Student: How does a nanobody grip a mostly helical surface where greasy side chains lie among charged and polar ones? It has to cover the hydrocarbon without stranding polar groups away from water.

The target is a DUF3227 domain-containing protein from a Candidatus Bathyarchaeota archaeon: MLMNENWRSVKEEKMHRLNRLLLKAIHESLDFGEVIIRFIELNSSIRKDEIVYNPGAFAREMEKIFGVSSAIMLEAIVKRLYTNLGIKIENKKRSFQEYIIEAAKSIV

The starting nanobody is: EVQLVESGGGQVETGGSLRLSCQASGSVSSIFLMAWFRQRPGKEREFVATILARTGTTTYGSSVKGRFTISRDNAKSTVYLQMNSLKPEDTAVYYCYAISGFGKSWGQGTQVTVSS

Co-folded model of the target and the binder:
């Protein structure tokens, strides 16, 4: 059972790291990023340290605040995240959730 | 861009009330939300209240919920903070804040002092 605990701990650390990088990308892409994350925490069940576990919910909260402008903001966040990870964005239209899931697969 | 001017600060006794105003000017149609923050002595700036432009949805910090009310007058491009049941702990510089299509904007702040 030690292997299951170690494997789970390694996976949790990778996801926590991805989430910190996502938060960094949000702050780098949006000068109001800290305020928006706080607002979303207060108005939803989303916690800032767990965005990567439900990125679709985060995208929906952004849309509630910004409407159609959320799409450009989310795209900027993904581009920054991928640049910071050193991985390439493929020329295939994907949702914010799909990009985060793909990024998670890239962190082994 | 958006400019923000606060007013209404001052000194009040514990248990009293004050109403702060924040008038927005410039590209006001691009505002997504307006908010109040405060900075208590020796502390970092903290969230007080927010109102969304699209829906009018309001949110409050836990230390002020039930005592403070944020509201807006769209005709005047103005947001208010009604502060009731004031405590000495509410002593701070209060800042108006907006998020717009041009990014974030801060007002210059207005001092609120609550005496014992």
């Amino acid at each position: 059972m030690l292997m299951n605990e170690n494997w789970r701990s390694v996976k949790e650390e990778k996801m926590h790291r991805l989430n910190r990088l996502l938060l960094k990308a949000i702050h780098e892409s949006l000068d109001f990023g800290e305020v928006i994350i706080r607002f979303i925490e207060l108005n939803s069940s989303i916690r800032k340290d767990e965005i990567v576990y439900n990125p679709g919910a985060f995208a929906r909260e952004m849309e509630k605040i910004f409407g159609v402008s959320s799409a450009i903001m989310l795209e900027a966040i993904v581009k920054r995240l991928y640049t910071n990870l050193g991985i390439k964005i493929e020329n295939k239209k994907r949702s914010f959730q799909e990009y985060i899931i793909e990024a998670a697969k890239s962190i082994v | 861009e958006v400019q923000l001017v606060e007013s209404g600060g001052g000194q009040v006794e514990t248990g009293g009330s004050l109403r702060l105003s924040c008038q927005a000017s410039g590209s006001v149609s691009s505002i997504f939300l307006m908010a109040w923050f405060r900075q208590r002595p020796g502390k970092e700036r903290e969230f007080v209240a927010t109102i969304l432009a699209r829906t009018g949805t309001t949110t409050y910090g836990s230390s002020v919920k039930g005592r403070f009310t944020i509201s807006r007058d769209n005709a005047k491009s103005t947001v208010y903070l009604q502060m009731n049941s004031l405590k000495p702990e509410d002593t701070a510089v209060y800042y108006c804040y907006a998020i717009s299509g041009f990014g974030k904007s801060w007002g210059q702040g207005t001092q609120v002092t609550v005496s014992s």

Tutor: All structures and outcomes here are predictions, and real binding may differ. Numbering is sequential along each chain, not by an antibody scheme. Binder Leu33, Thr50, Leu52 and Thr59 gather around target Phe39, while binder Phe32 and Ile99 meet target Phe66. Each trial edits the incumbent, the best design so far.

Student: What does Thr50Trp/Arg54Val do in CDR2?

Tutor: Computed binding drops sharply, and the binder has no reliable placement. Thr50 lay against target Phe39, while Arg54 touched target Gly67 and hydrogen-bonded to the backbone of target Lys64. Either edit could be responsible.

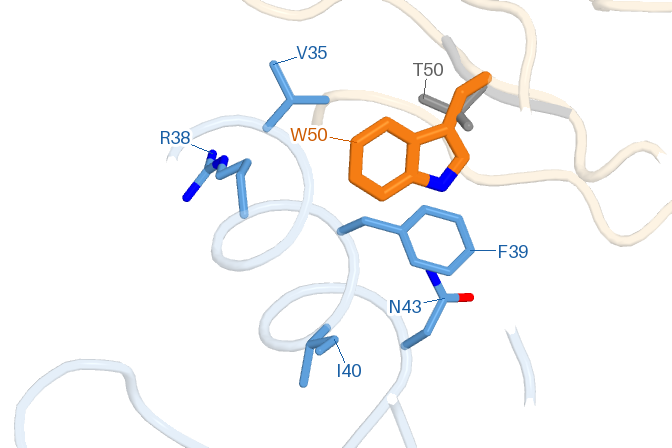
Thr50Trp overlaid on the earlier pose, with the old side chain gray, the new one orange and target residues, including Phe39 and Asn43, blue. Each close-up shows one of several predicted models, with close polar atoms joined by dashes; some don't hold up in repeat predictions, and the text doesn't count them.

Student: And Phe32Tyr/Leu52Phe, in CDR1 and CDR2?

Tutor: It ranks far lower, with its docking uncertain. Binder Phe32 met target Phe66, Ser69 and Met73, and Leu52 met target Phe39 and Ile65. An added hydroxyl or ring may fit these largely nonpolar surroundings poorly.

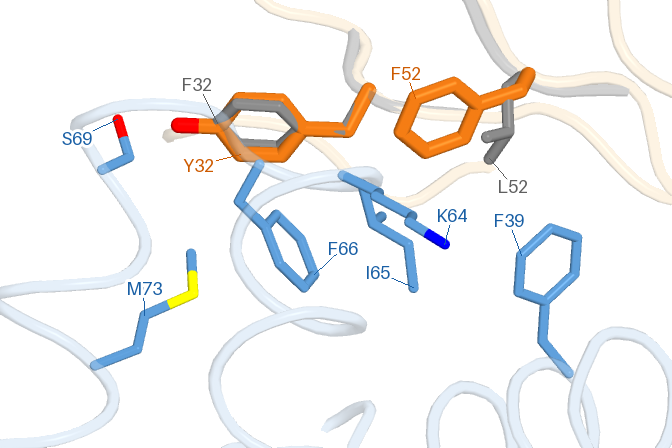
Phe32Tyr/Leu52Phe on the earlier pose, near target Phe39, Ile65 and Phe66.

Student: What about Gly101Leu in CDR3?

Tutor: Computed binding is essentially unchanged, so the incumbent stays. Glycine had no consistent contact, and leucine only grazes target Ser69, probably burying little surface.

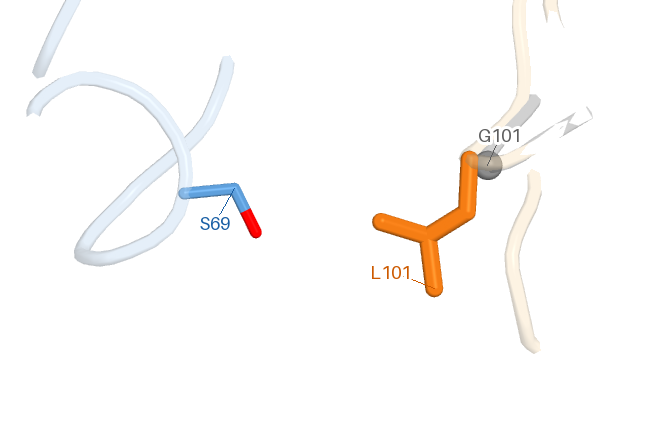
Gly101Leu beside target Ser69.

Student: Tyr97Arg, in the same loop?

Tutor: That is predicted to impair binding severely, leaving no dependable complex. Tyr97 rested on target Val35, whose hydrocarbon presumably offers a charged group little compensation for lost water.

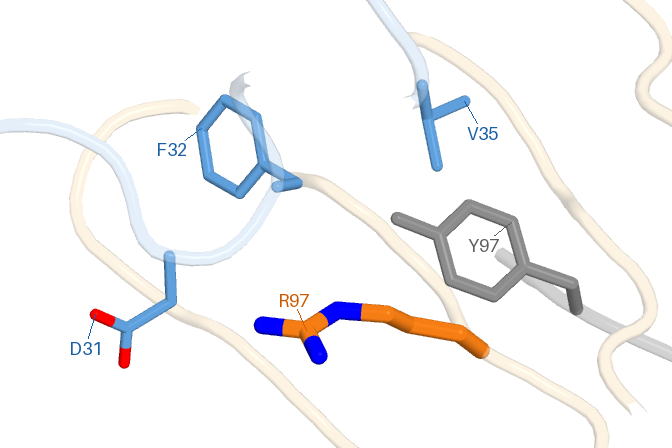
Tyr97Arg with target Asp31, Phe32 and Val35.

Student: How does Arg54Val fare alone?

Tutor: It ranks far lower, without a clear pose. Valine's side chain cannot hydrogen-bond to the backbone of target Lys64, a likely cause. This edit alone could account for the first trial, so Trp50 remains unjudged.

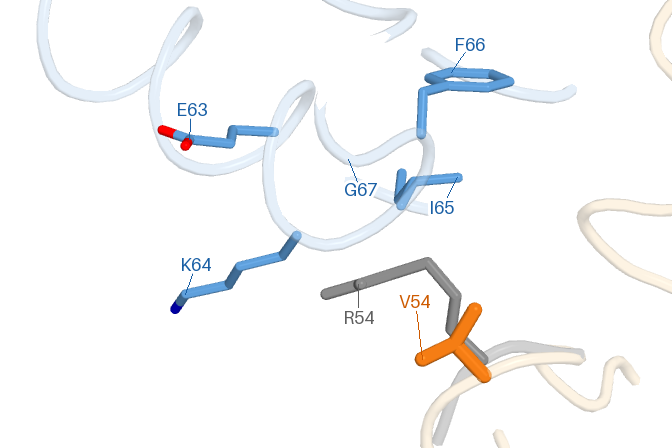
Arg54Val with target Glu63, Lys64 and Gly67.

Student: What follows from Leu33Gln/Tyr97Asn, in CDR1 and CDR3?

Tutor: Computed binding falls steeply, and the placement becomes doubtful. The old residues covered target Phe39 and Val35, respectively. Amides probably suit that greasy patch poorly, though their effects aren't separated.

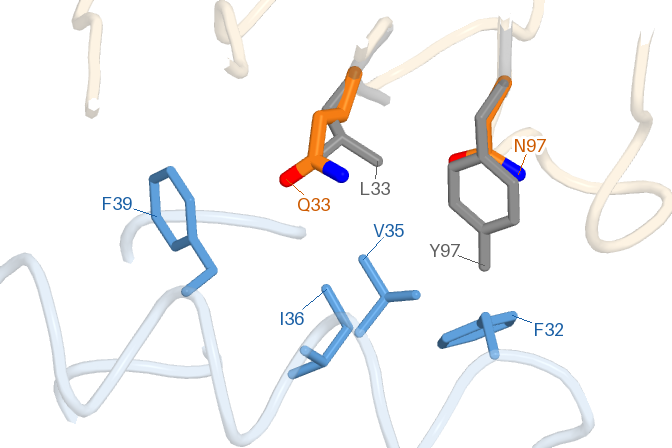
Leu33Gln/Tyr97Asn on the earlier pose, near target Val35 and Phe39.

Student: And Leu52Val/Ser100Thr, in CDR2 and CDR3?

Tutor: Computed binding goes up, making this the incumbent. Val52 keeps leucine's contacts with target Phe39 and Ile65. Thr100 brushes target Phe32, where serine had no steady partner, while binder Lys104 loses a hydrogen bond to the backbone of target Asp31. These contacts don't explain the gain.

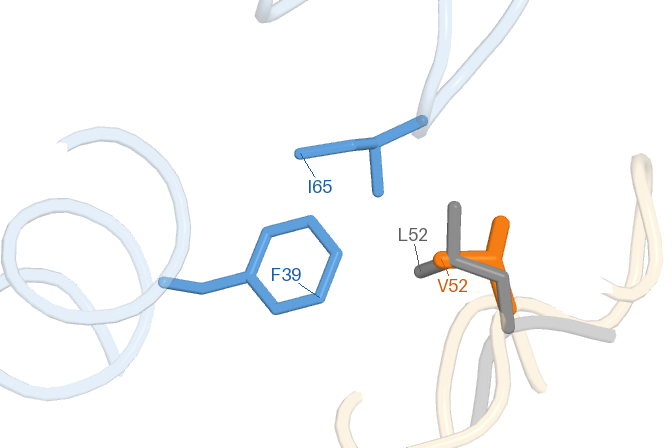
Leu52Val with target Phe39 and Ile65.

Student: What about Leu33Asp/Ile99Thr?

Tutor: It ranks far below the incumbent and cannot be placed reliably. Leu33 covered target Phe39, and Ile99 in CDR3 sat among target Phe32, Ile36 and Phe66. Burying a charge or a hydroxyl there is probably costly.

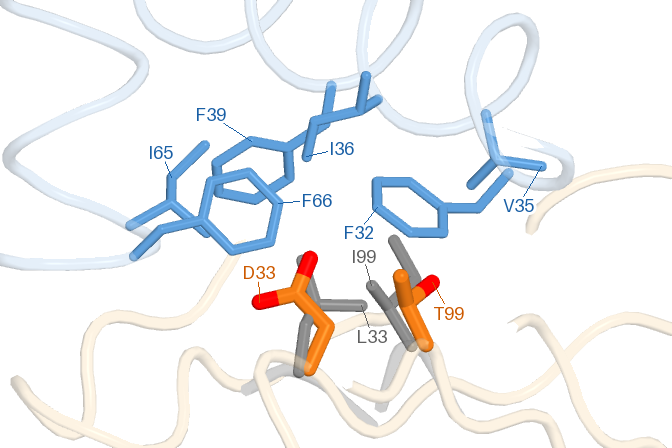
Leu33Asp/Ile99Thr on the earlier pose, near target Phe32, Phe39 and Phe66.

Student: Ile99Leu/Lys104Gly, both in CDR3?

Tutor: The pair is predicted to impair binding greatly, with no trustworthy pose. Leucine changes the branching against target Phe32, Ile36 and Phe66. Glycine removes the side chain that lay on target Asp31 and may loosen the loop. Either could matter.

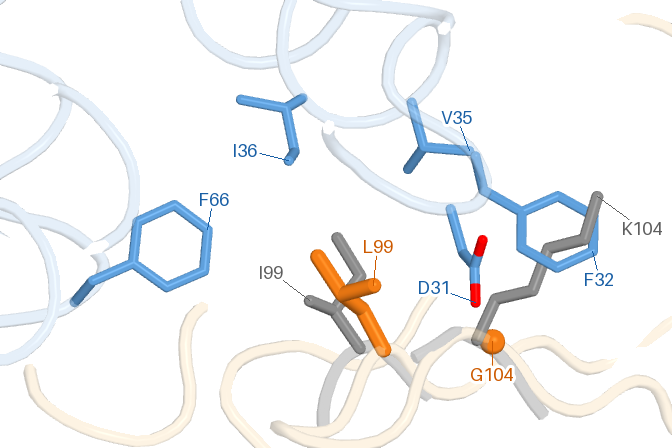
Ile99Leu/Lys104Gly with target Asp31, Phe32, Ile36 and Phe66.

Student: What does Thr59Tyr do in CDR2?

Tutor: Computed binding goes far down, and the docking is unresolved. Thr59 touched target Leu42 and hydrogen-bonded to target Asn43. Tyrosine carries its hydroxyl much farther out, on a ring that may not fit.

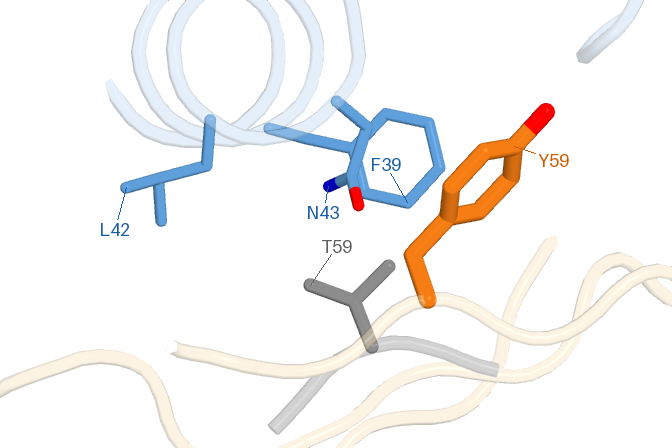
Thr59Tyr with target Phe39, Leu42 and Asn43.

Student: And Thr59Asp/Tyr97Gly?

Tutor: This also ranks far lower, lacking a credible complex. Aspartate puts charge where threonine met target Leu42, and glycine strips away the ring covering target Val35. Both are plausible causes.

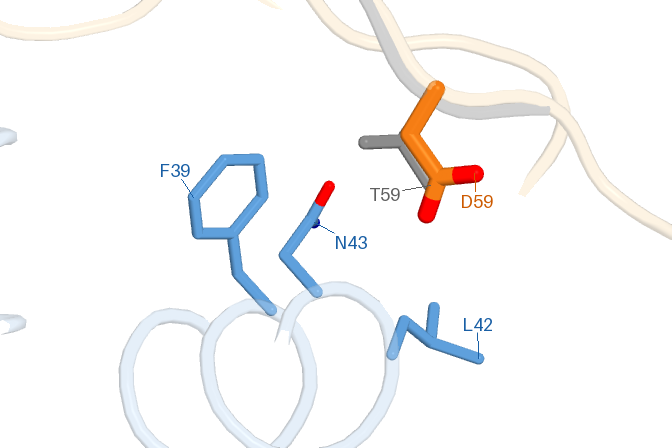
Thr59Asp on the earlier pose, near target Leu42 and Asn43.

Student: How about Ile99Met?

Tutor: Computed binding plunges, and the pose is uncertain. Methionine is still hydrophobic, so the patch at target Phe32, Ile36 and Phe66 seems to need isoleucine's compact, branched shape too.

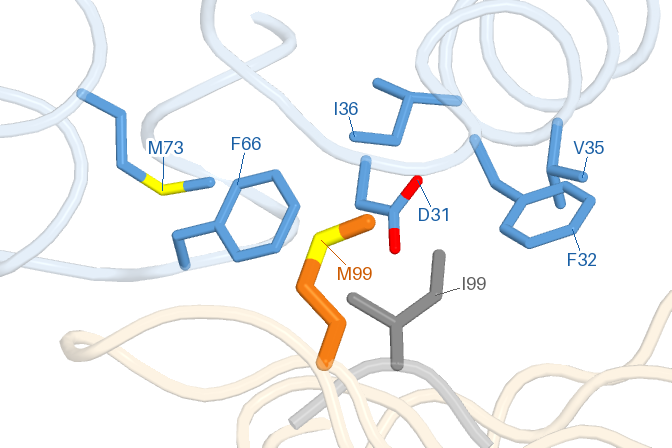
Ile99Met with target Phe32, Ile36 and Phe66.

Student: What does Thr50Tyr do?

Tutor: It is predicted to improve binding and joins the incumbent. Both residues contact target Phe39, but tyrosine's ring plausibly covers that aromatic side chain more fully.

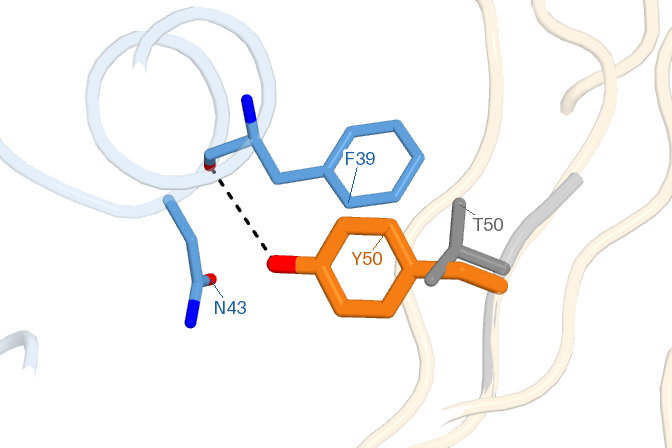
Thr50Tyr with target Phe39 and Asn43.

Student: And Gly101Leu/Lys104Arg?

Tutor: The pair ranks far lower. Leu101 skims target Ser69, and Arg104, like lysine, lies against target Asp31 and bonds to it through its own backbone. Nothing in those contacts explains the drop.

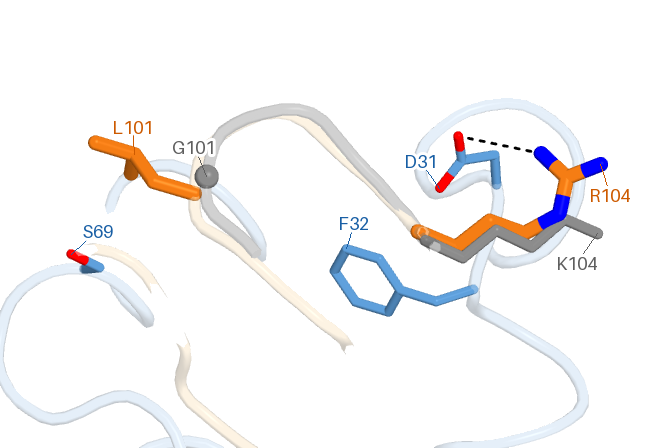
Gly101Leu/Lys104Arg with target Asp31, Phe32 and Ser69.

Student: What about Lys104Arg alone?

Tutor: Computed binding goes down, though less steeply. Arginine keeps the contacts with target Asp31 and adds a hydrogen bond to its backbone. The cause is unclear, but an extra bond evidently guarantees nothing.

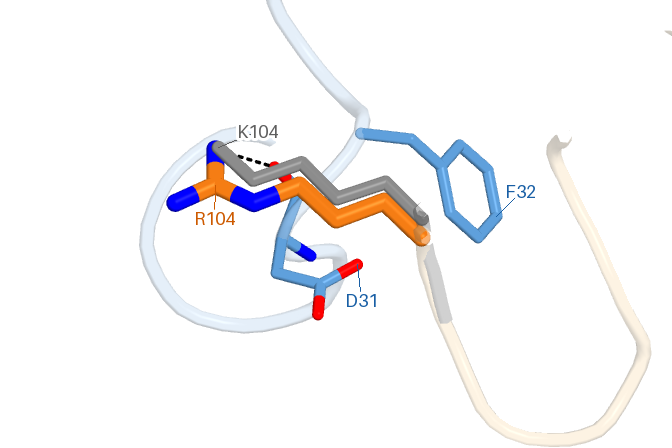
Lys104Arg with target Asp31 and Phe32.

Student: And Phe32Leu/Lys104Arg?

Tutor: It ranks far lower, with no settled placement. Besides the unfavorable arginine, the binder loses its ring against target Phe66, Ser69 and Met73, which probably deepens the loss.

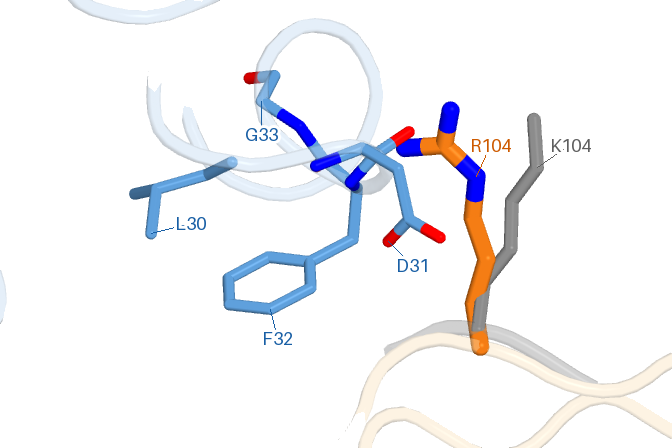
Lys104Arg on the earlier pose, near target Leu30, Asp31 and Phe32.

Student: What follows from Gly101Leu/Gly103Lys in CDR3?

Tutor: Computed binding rises, and both edits enter the incumbent. Leu101 now reaches target Met73, and Lys103 rests against target Asp31, which glycine hardly met. Binder Phe102 gains contact with target Leu30 and a backbone-to-backbone hydrogen bond with target Asp31, while binder Tyr50 bonds to target Asn43. Replacing the glycines may steady the loop, and lysine may suit the nearby acid, but its effect isn't isolated.

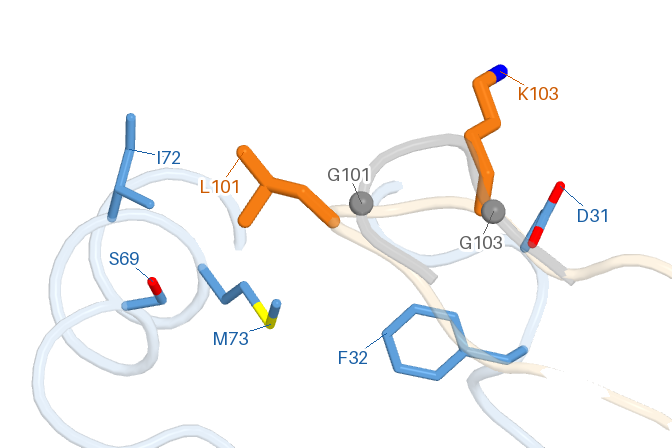
Gly101Leu/Gly103Lys with target Asp31, Ile72 and Met73.

Student: How does Tyr97Leu fare?

Tutor: It ranks about level, so Tyr97 stays. Leucine meets target Val35 only lightly, and binder Phe32 loses contact with target Met73. Given the arginine result, nonpolar bulk may matter more here than a ring.

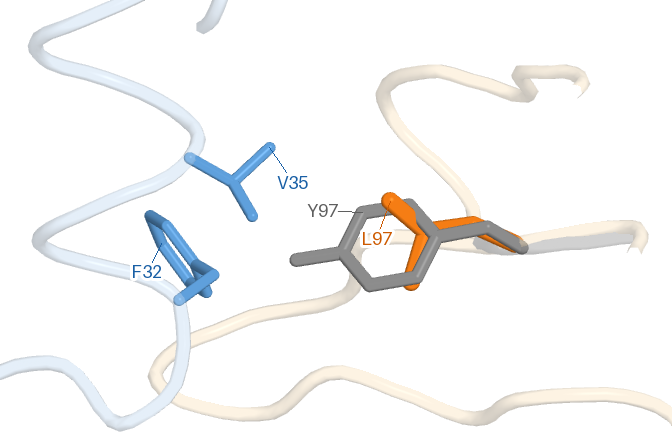
Tyr97Leu with target Phe32 and Val35.

Student: And Phe32Leu/Lys103Tyr?

Tutor: That is predicted to impair binding. Leu32 keeps target Phe66 but loses target Ser69 and Met73. Tyr103 still touches target Asp31, without lysine's complementary charge. Either loss could contribute.

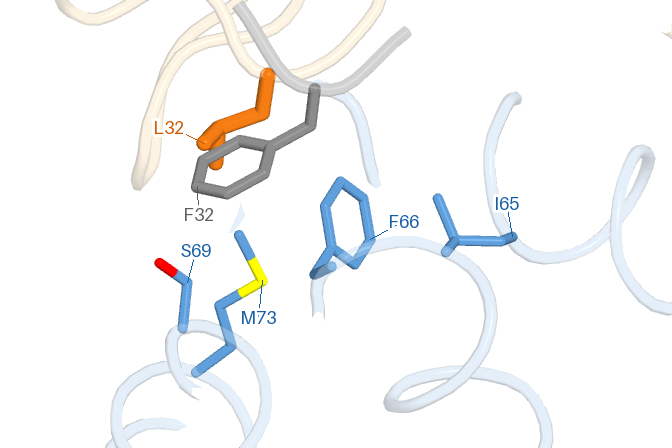
Phe32Leu with target Phe66, Ser69 and Met73.

Student: Which design is best overall?

Tutor: The incumbent carrying Thr50Tyr/Leu52Val/Ser100Thr/Gly101Leu/Gly103Lys. It ranks far above the start, with a confidently predicted interface.

Its sequence is: EVQLVESGGGQVETGGSLRLSCQASGSVSSIFLMAWFRQRPGKEREFVAYIVARTGTTTYGSSVKGRFTISRDNAKSTVYLQMNSLKPEDTAVYYCYAITLFKKSWGQGTQVTVSS

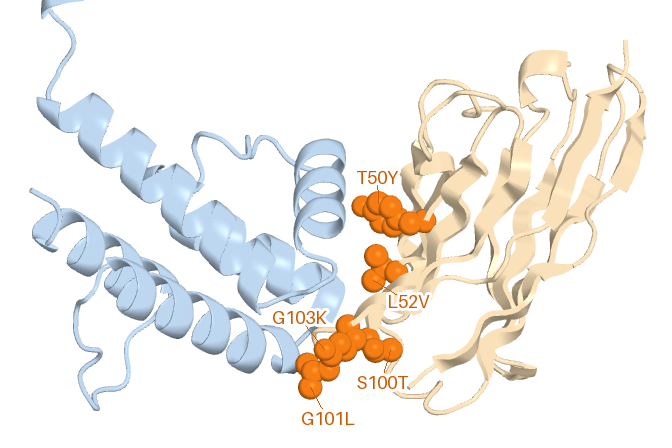
The final complex, with the target pale blue, the binder pale orange and side chains that differ from the start as orange spheres.

Student: So what does this target want from a binder?

Tutor: The predictions favor closely fitted hydrophobic side chains. Binder Leu33 and Tyr50, with framework Phe37 and Phe47, surround target Phe39, while compact Val52 meets target Ile65. The binder's aromatic Phe32 and branched Ile99 cover target Phe66, and Leu101 and Phe102 reach target Met73. Either tyrosine or leucine serves at binder position 97, beside target Val35.

They also favor specific polar partners: long Arg54 for the target backbone at Glu63 and Lys64, small Thr59 and the Tyr50 hydroxyl for target Asn43, and lysines at 103 and 104 for target Asp31.

In the binder, they disfavor valine at 54, tyrosine at 59, arginine at 97 and, less certainly, polar residues at 33 or a smaller side chain at 32. Even the seemingly mild Ile99Met and Lys104Arg lower computed binding, so matching hydrophobicity or charge alone appears insufficient.